Fitting an antibody to ferrous iron transport protein A

How does a binder grip a surface where small side chains and exposed backbone lie between hydrophobic and charged groups? Covering the nonpolar parts tends to pay, but any polar group buried along the way needs a partner to replace its water. This is the problem posed by our site on ferrous iron transport protein A from Corynebacterium, a patch of helices, strands and loops.

The target sequence, possibly a single domain, is: MIAILAEMEKGQRGRLDGIDHDNVSPECYRRFSQLGFREGCSIEITHHTAGGGVVVRVGSSRYALDAHTARAMRLQV

The starting antibody Fv is: VH: EVQLVESGGGLVQPGGSLRLSCAASGFTDLQSYIHWVRQAPGKGLEWVAYIYLLLFPTSYADSVKGRFTISADTSKNTAYLQMNSLRAEDTAVYYCARENIDVDDDEFNIYWGQGTLVTVSS VL: DIQMTQSPSSLSASVGDRVTITCRASQSIRSYVAWYQQKPGKAPKLLIYSASTLQSGVPSRFSGSGSGTDFTLTISSLQPEDFATYYCQQMYITPRTFGQGTKVEIK

Co-folded model of the target and the binder:
């Protein structure tokens, strides 16, 4: 089942299926890879932020994702 | 101590261009938005644009889309607003604001500069 | 875009009065609303986020409530330093639109 990251609840997890960014530069892809965001990586929702984004766990690290990115990320749950 | 300083405002003719800068100090985390918010003389606040510094997605208000471009140089701790095809209705004080996200709690932290005046007039 | 309609546009009140300002969103924004105070010549100051969470350092006489489309900022006992203009802002989707503002004047 495919879920949109921004719509998932605290404590839910999935594997990255894809990212629908309107403007995906080579720098953006590099930054995603450096942070550990790769197809099939495990992503857990830690909590939602006041600006509509989410904090996620990827590996041993936690990252805040903005609302636009969180709405563009699809996870296989 | 954190500080934001806007610069680059001034008088410009319609159709002209300006680049605003928002220099930040005391910030080290890239899990932050930089916003531009403007306020025309005697009017309310209008959100203009943001950039998220971790991944560089941007978003714009419809009133400026296609004319304004937000960008950031994280090595200089500075964000920019490139304003092209300026119109009289773009006359405003332009504030930058930095929204920090703490991954360990859900507190909302936002810091504002003091603004820079842009006047678009013949 | 989500429209934020603030009411009233202005009000006059005495020190000690209870003041209520409302904001209506054109569609549900769940609880993704912030309230700001702005004094003349100054940048806005955050009071409330997530509809009801009081920002650190903001006096407890300020409170927020609501969810969905209808939101309220309340000042339980107006103080002289509360003379300002107040704005709501939705933070659910971009553009992060502001209400038009409410000017609070001390009688």
């Amino acid at each position: 089942m495919i879920a949109i990251l921004a719509e998932m609840e605290k404590g839910q997890r999935g594997r990255l299926d894809g990212i629908d960014h309107d403007n995906v530069s080579p720098e953006c892809y590099r930054r995603f890879s450096q942070l550990g965001f790769r197809e099939g990586c495990s992503i857990e929702i830690t909590h939602h932020t006041a600006g509509g984004g989410v904090v996620v766990r990827v590996g041993s690290s936690r990252y805040a994702l903005d609302a636009h990115t969180a709405r563009a990320m699809r996870l296989q749950v | 101590e954190v500080q934001l300083v806007e610069s680059g405002g001034g008088l410009v003719q319609p159709g002209g261009s300006l680049r605003l800068s928002c220099a930040a100090s005391g910030f080290t985390d890239l899990q932050s938005y930089i916003h531009w918010v403007r306020q025309a003389p005697g009017k309310g606040l209008e959100w203009v644009a943001y950039i998220y510094l971790l991944l560089f997605p941007t978003s714009y208000a419809d009133s400026v889309k296609g004319r304004f471009t937000i960008s950031a140089d994280t090595s200089k701790n500075t964000a920019y607003l490139q304003m092209n095809s300026l119109r009289a209705e773009d006359t405003a004080v332009y504030y930058c604001a930095r929204e920090n996200i703490d991954v360990d709690d859900d507190e909302f932290n936002i810091y504002w500069g003091q603004g820079t005046l842009v006047t678009v007039s013949s | 875009d989500i429209q934020m309609t603030q009411s009233p546009s202005s009000l006059s009140a005495s020190v000690g009065d209870r003041v209520t300002i409302t904001c209506r969103a054109s569609q549900s924004i769940r609880s993704y609303v912030a309230w700001y105070q702005q004094k003349p010549g100054k940048a806005p100051k955050l009071l409330i986020y997530s509809a009801s969470t009081l920002q650190s350092g903001v006096p407890s006489r300020f409170s927020g409530s609501g969810s969905g489309t209808d939101f309220t900022l309340t000042i339980s006992s107006l103080q002289p330093e509360d003379f300002a203009t107040y704005y709501c802002q939705q933070m659910y989707i971009t553009p992060r639109t502001f209400g038009q503002g409410t000017k609070v004047e001390i009688k």

Nothing here is tested at the bench: structures and effects on binding alike are a model's predictions. Binder residues carry the label VH or VL, target residues carry none, and numbering runs sequentially along each chain. Each round edits the baseline, the best design so far.

We begin in CDR-H3, where VH D106 only grazes H47. After VH D106V, does the binder hold the target more or less avidly? Apparently neither; predicted binding looks unchanged, and the baseline stands. The valine finds no lasting contact. Nearby, VH D102 gains contacts with H47, T49 and A50 while VH V103 leaves R62, but the edited position itself seems to contribute little.

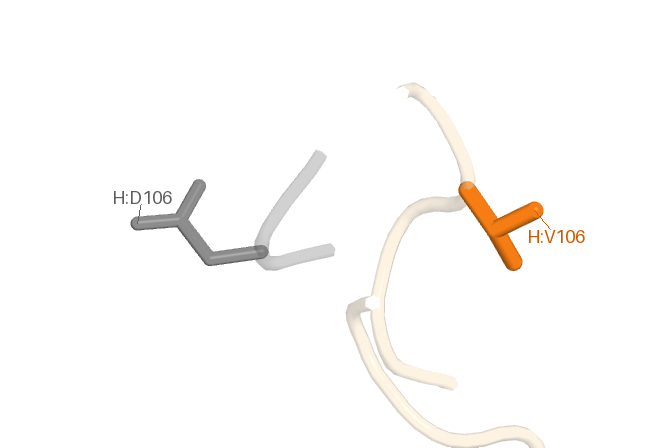
VH D106V, with the old binder laid onto the new pose and no target residue near enough to draw; close-ups show the old side chain in gray, the new in orange and target residues in blue. In every panel, a dashed line is a polar contact in that particular model; the text goes by what most predictions agree on, which may be fewer bonds.

In CDR-H2, VH Y52 lies against A64, L65 and D66 and hydrogen bonds to the A64 backbone. Does VH Y52W compromise binding? Yes, in the prediction it does, and the edit is dropped. Tryptophan keeps the hydrogen bond and reaches F32 and T69, but gives up D66, and VH Y33 shifts its backbone hydrogen bond from A67 to D66. The larger ring may unsettle its neighbours.

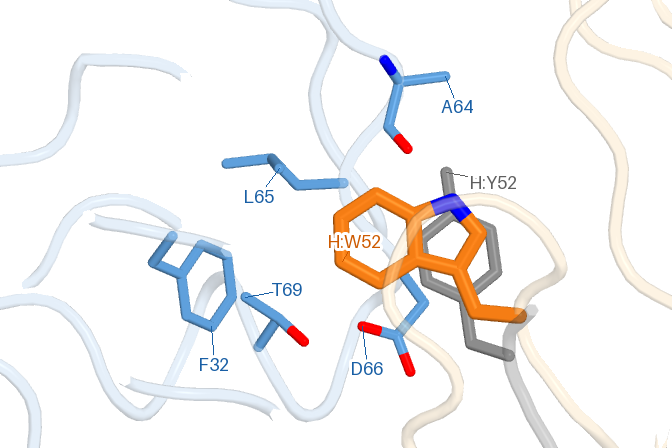
VH Y52W with F32, A64, L65, D66 and T69.

VH Q31, in CDR-H1, also rests on A64 and hydrogen bonds to its backbone. Is binding up, down or flat after VH Q31I? Down, the model says, so glutamine stays. Isoleucine hardly reaches A64, and its side chain cannot form a hydrogen bond. Exposed strand backbone probably favors the amide as a partner.

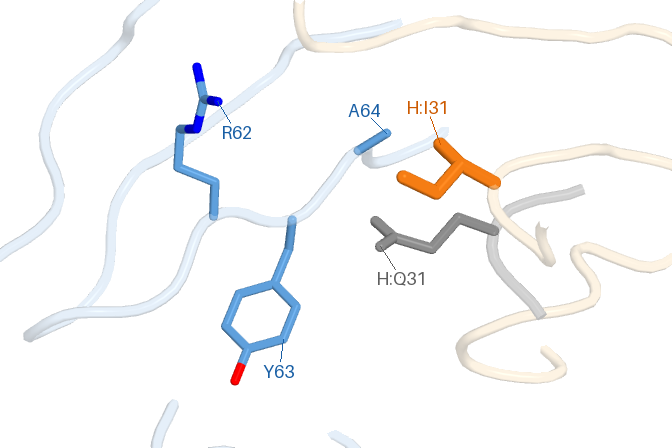
VH Q31I with R62, Y63 and A64.

VH L55, in CDR-H2, nestles against R31 and F32 on a target helix. Is the binder more or less avid after VH L55Q? Less avid, by prediction, and we keep leucine. Glutamine holds on to F32 but loses R31, which VH F56 picks up. An aromatic ring and an arginine's hydrocarbon stem likely suit a nonpolar neighbour better than an amide.

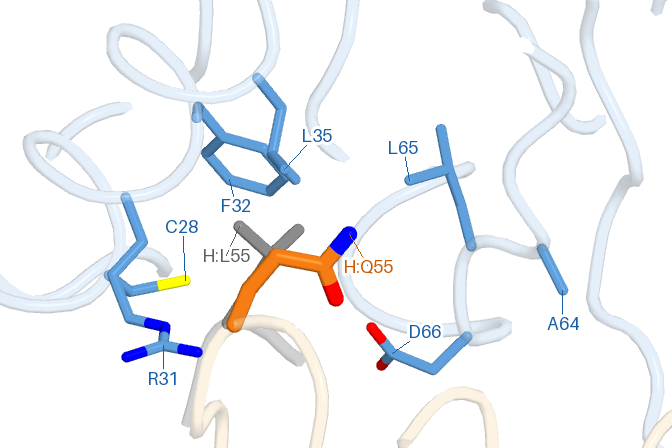
VH L55Q with the surrounding target residues, including R31, F32 and L35.

VH V103, in CDR-H3, sits on the strand residues V55, R62 and Y63. Can you tell whether VH V103Q compromises binding? It doesn't; computed binding is about the same, and the baseline is unchanged. Glutamine keeps only V55, while elsewhere VH Y50 gains contact with H68. Either such gains offset the loss, or this position is simply tolerant.

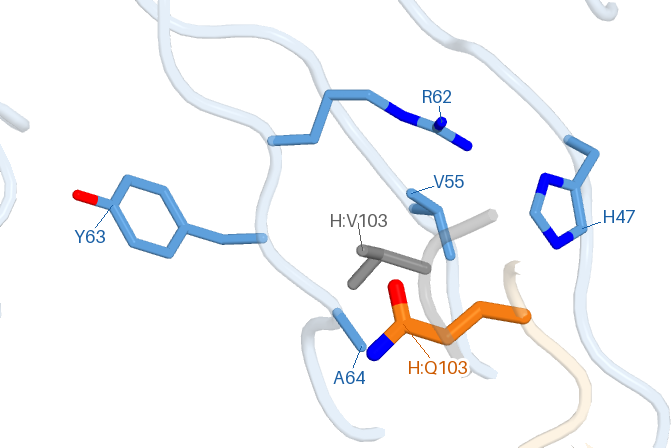
VH V103Q with H47, V55, R62, Y63 and A64.

Return to VH Y52, with its ring on A64, L65 and D66 and its hydrogen bond to A64. Up, down or flat after VH Y52F? Up, in the prediction, and this becomes the baseline. Phenylalanine loses the hydrogen bond but keeps the packing. VH Y50 now leans on D66 and bonds to the H68 backbone, and VH L55 takes over a backbone hydrogen bond to R31 from VH L54. Shedding the hydroxyl may let the loop settle more comfortably.

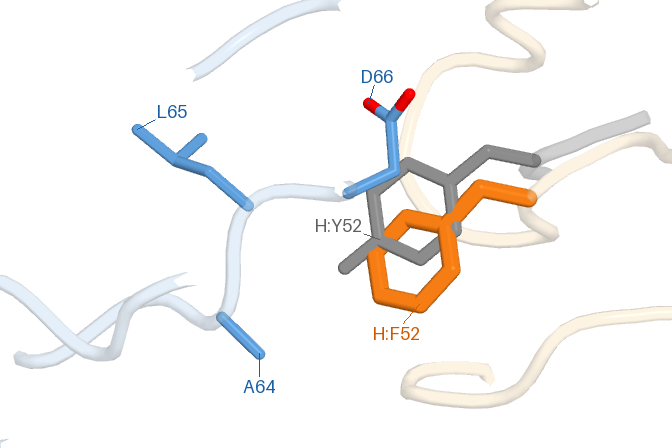
VH Y52F with A64, L65 and D66.

VH D102, in CDR-H3, just brushes H47. Does VH D102S make the binder more or less avid? Much less avid, the model suggests, and the edit is discarded. Serine actually gains a backbone hydrogen bond to H47, though CDR-H2 loses some contacts with C28 and D66. The local contacts do not explain so large a fall; perhaps the aspartate helps shape its own loop.

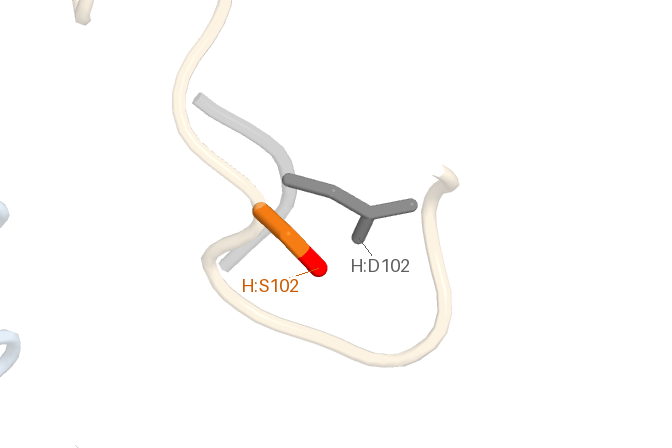
VH D102S, with no target residue near enough to draw.

The baseline's VH F52 covers A64, L65 and D66. Does VH F52R compromise binding? Yes, predicted binding is severely compromised, and phenylalanine stays. The model cannot place this binder with confidence, so there are no new contacts to read. Although acidic D66 is close, a long, charged side chain is probably a poor substitute for a compact, neutral ring.

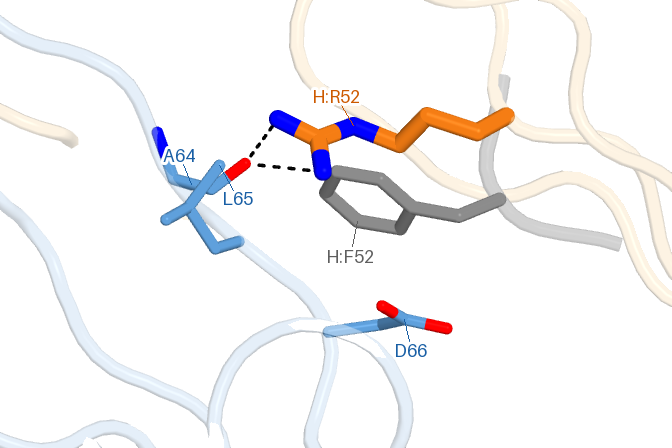
VH F52R with A64, L65 and D66.

In CDR-L3, VL M91 lies against G51 in a target loop. Which way does binding go after VL M91F: up, down or flat? Sharply down, by prediction, so methionine is retained. The ring meets A50 instead of G51, and distant CDR-H2 contacts with C28 and H68 disappear. A flexible side chain may mould to this glycine-rich loop where a rigid ring shifts the whole pose.

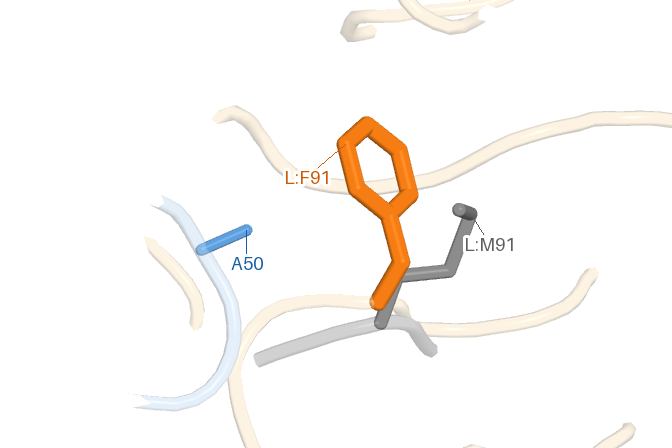
VL M91F with A50, the old binder laid onto the new pose.

Next door, VL Y92 hydrogen bonds to E7 and R71 in the current baseline, and also rests on R71. After VL Y92E, is binding more or less avid? Less avid, it seems from the model, and the edit is set aside. Glutamate only skims G51, G52 and R71, and the salt bridge between VL R30 and E7 breaks. An acid might look apt for R71, but it lacks the ring's broad face and may repel E7.

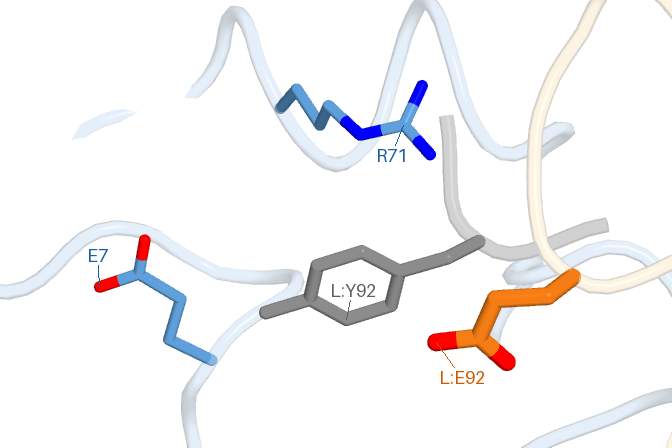
VL Y92E with E7 and R71.

VH D104, in CDR-H3, forms a salt bridge with R62. Would you expect VH D104Q to compromise binding? It does in the prediction, so aspartate remains. Glutamine makes only glancing contact with H47 and R62, and VH Y33 and VH Y50 lose hydrogen bonds to the backbone of A67 and H68. The missing negative charge is the likeliest cause.

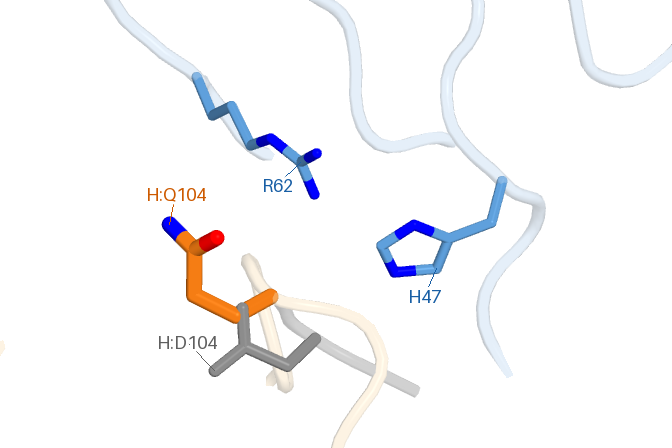
VH D104Q with H47 and R62.

VL S50, in CDR-L2, lies at the very edge of contact with A50. Is binding up, down or flat after VL S50T? Down, as computed, and we keep serine. Threonine is just as remote from A50, so the local contacts offer no explanation. The hydrogen bonds to A67 and H68 vanish here too, hinting that the added methyl group nudges the pose.

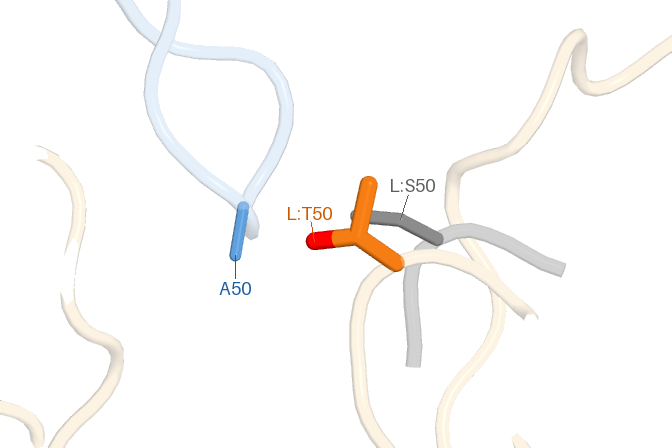
VL S50T with A50.

VL R30, in CDR-L1, makes the baseline's salt bridge with E7. After VL R30F, does the binder hold on more or less avidly? Far less avidly, the model predicts, and arginine stays. Phenylalanine finds no stable contact, and the bonds to A67 and H68 are again lost. A ring cannot pair with a glutamate's charge, which probably accounts for part of the drop.

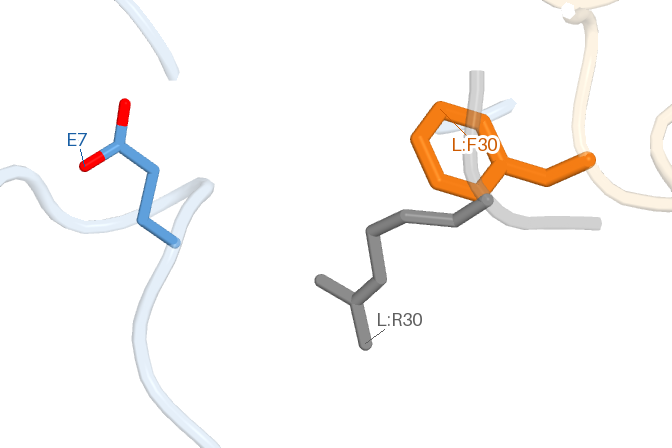
VL R30F with E7.

In the current baseline, VH V103 sits on V55 and makes a backbone hydrogen bond with R62. Does VH V103I compromise binding? No, predicted binding is intact, though no better, so valine stays. Isoleucine keeps V55 without the hydrogen bond. Valine, glutamine and isoleucine all reach V55 and fare alike, which suggests a forgiving position.

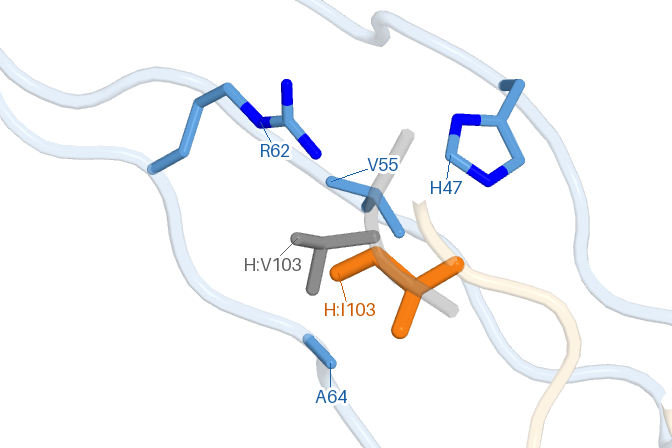
VH V103I with H47, V55, R62 and A64.

VH P57, in CDR-H2, rests against C28 and D66. Up, down or flat: where is binding after VH P57S? Up, by prediction, and the edit joins the baseline. Serine gives up C28 but hydrogen bonds to D66 and T69, while VH L55 gains T69 and VH L54 recovers its contacts with R31 and L35. Proline has no hydrogen bond donor, so a small hydroxyl side chain plausibly serves these polar neighbours better.

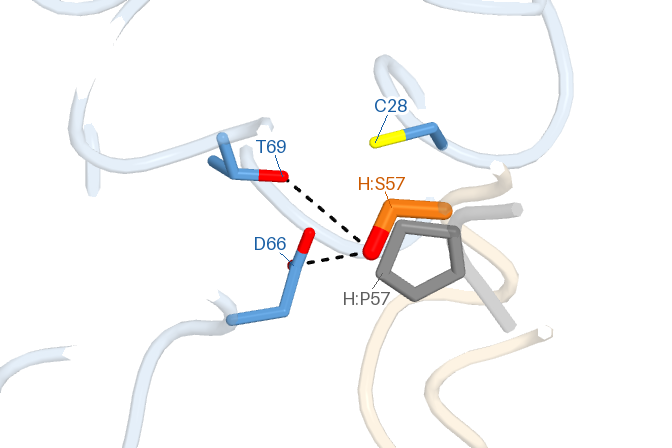
VH P57S with C28, D66 and T69.

VH E99, at the base of CDR-H3, scarcely meets G51. Is the binder more or less avid after VH E99S? Apparently neither; modelled binding is about level, and the edit is not kept. Serine has no persistent contact with the target, and the glutamate seems to have little to lose there.

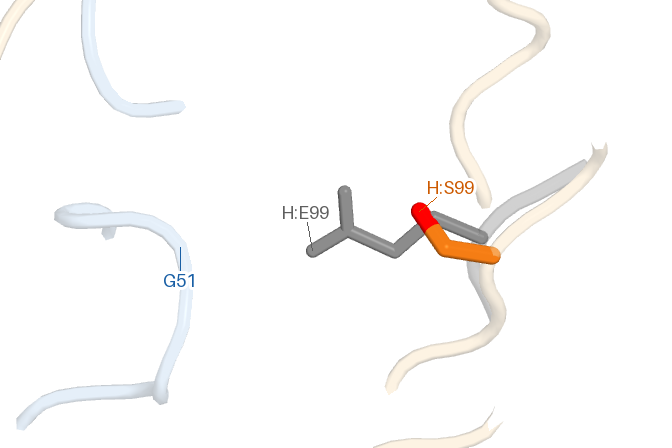
VH E99S with G51.

The best design overall carries VH Y52F and VH P57S. It is predicted to bind far better than the starting antibody, with a confidently modelled interface.

Its sequence is: VH: EVQLVESGGGLVQPGGSLRLSCAASGFTDLQSYIHWVRQAPGKGLEWVAYIFLLLFSTSYADSVKGRFTISADTSKNTAYLQMNSLRAEDTAVYYCARENIDVDDDEFNIYWGQGTLVTVSS VL: DIQMTQSPSSLSASVGDRVTITCRASQSIRSYVAWYQQKPGKAPKLLIYSASTLQSGVPSRFSGSGSGTDFTLTISSLQPEDFATYYCQQMYITPRTFGQGTKVEIK

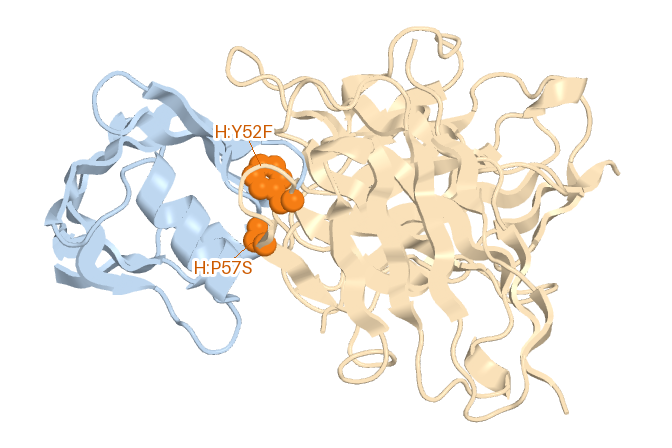
The whole final complex, with the target in pale blue, the binder in pale orange and the side chains that differ from the start as orange spheres.

What does this target want from a binder? The predictions favor a core built around the stretch from A64 to T69: a compact, nonpolar ring at VH 52, a small hydrogen bond donor at VH 57 for D66 and T69, and an amide at VH 31 for the A64 backbone. VH Y33 and VH Y50 add hydrogen bonds here, though neither was edited. Beside this core, R31 and F32 favor a hydrophobic side chain at VH 55, and G51 favors flexible methionine over phenylalanine at VL 91.

Around the rim, the predictions favor an acid at VH 104 for R62, arginine at VL 30 and tyrosine at VL 92, although those VL residues' contacts with E7 and R71 are not evident in the final model. VH 99, VH 103 and VH 106 tolerate the edits tried. The changes to avoid are extra bulk or positive charge at VH 52, an acid at VL 92 and the removal of charged partners. Even VH D102 and VL S50, which hardly meet the target, are predicted to be better left alone.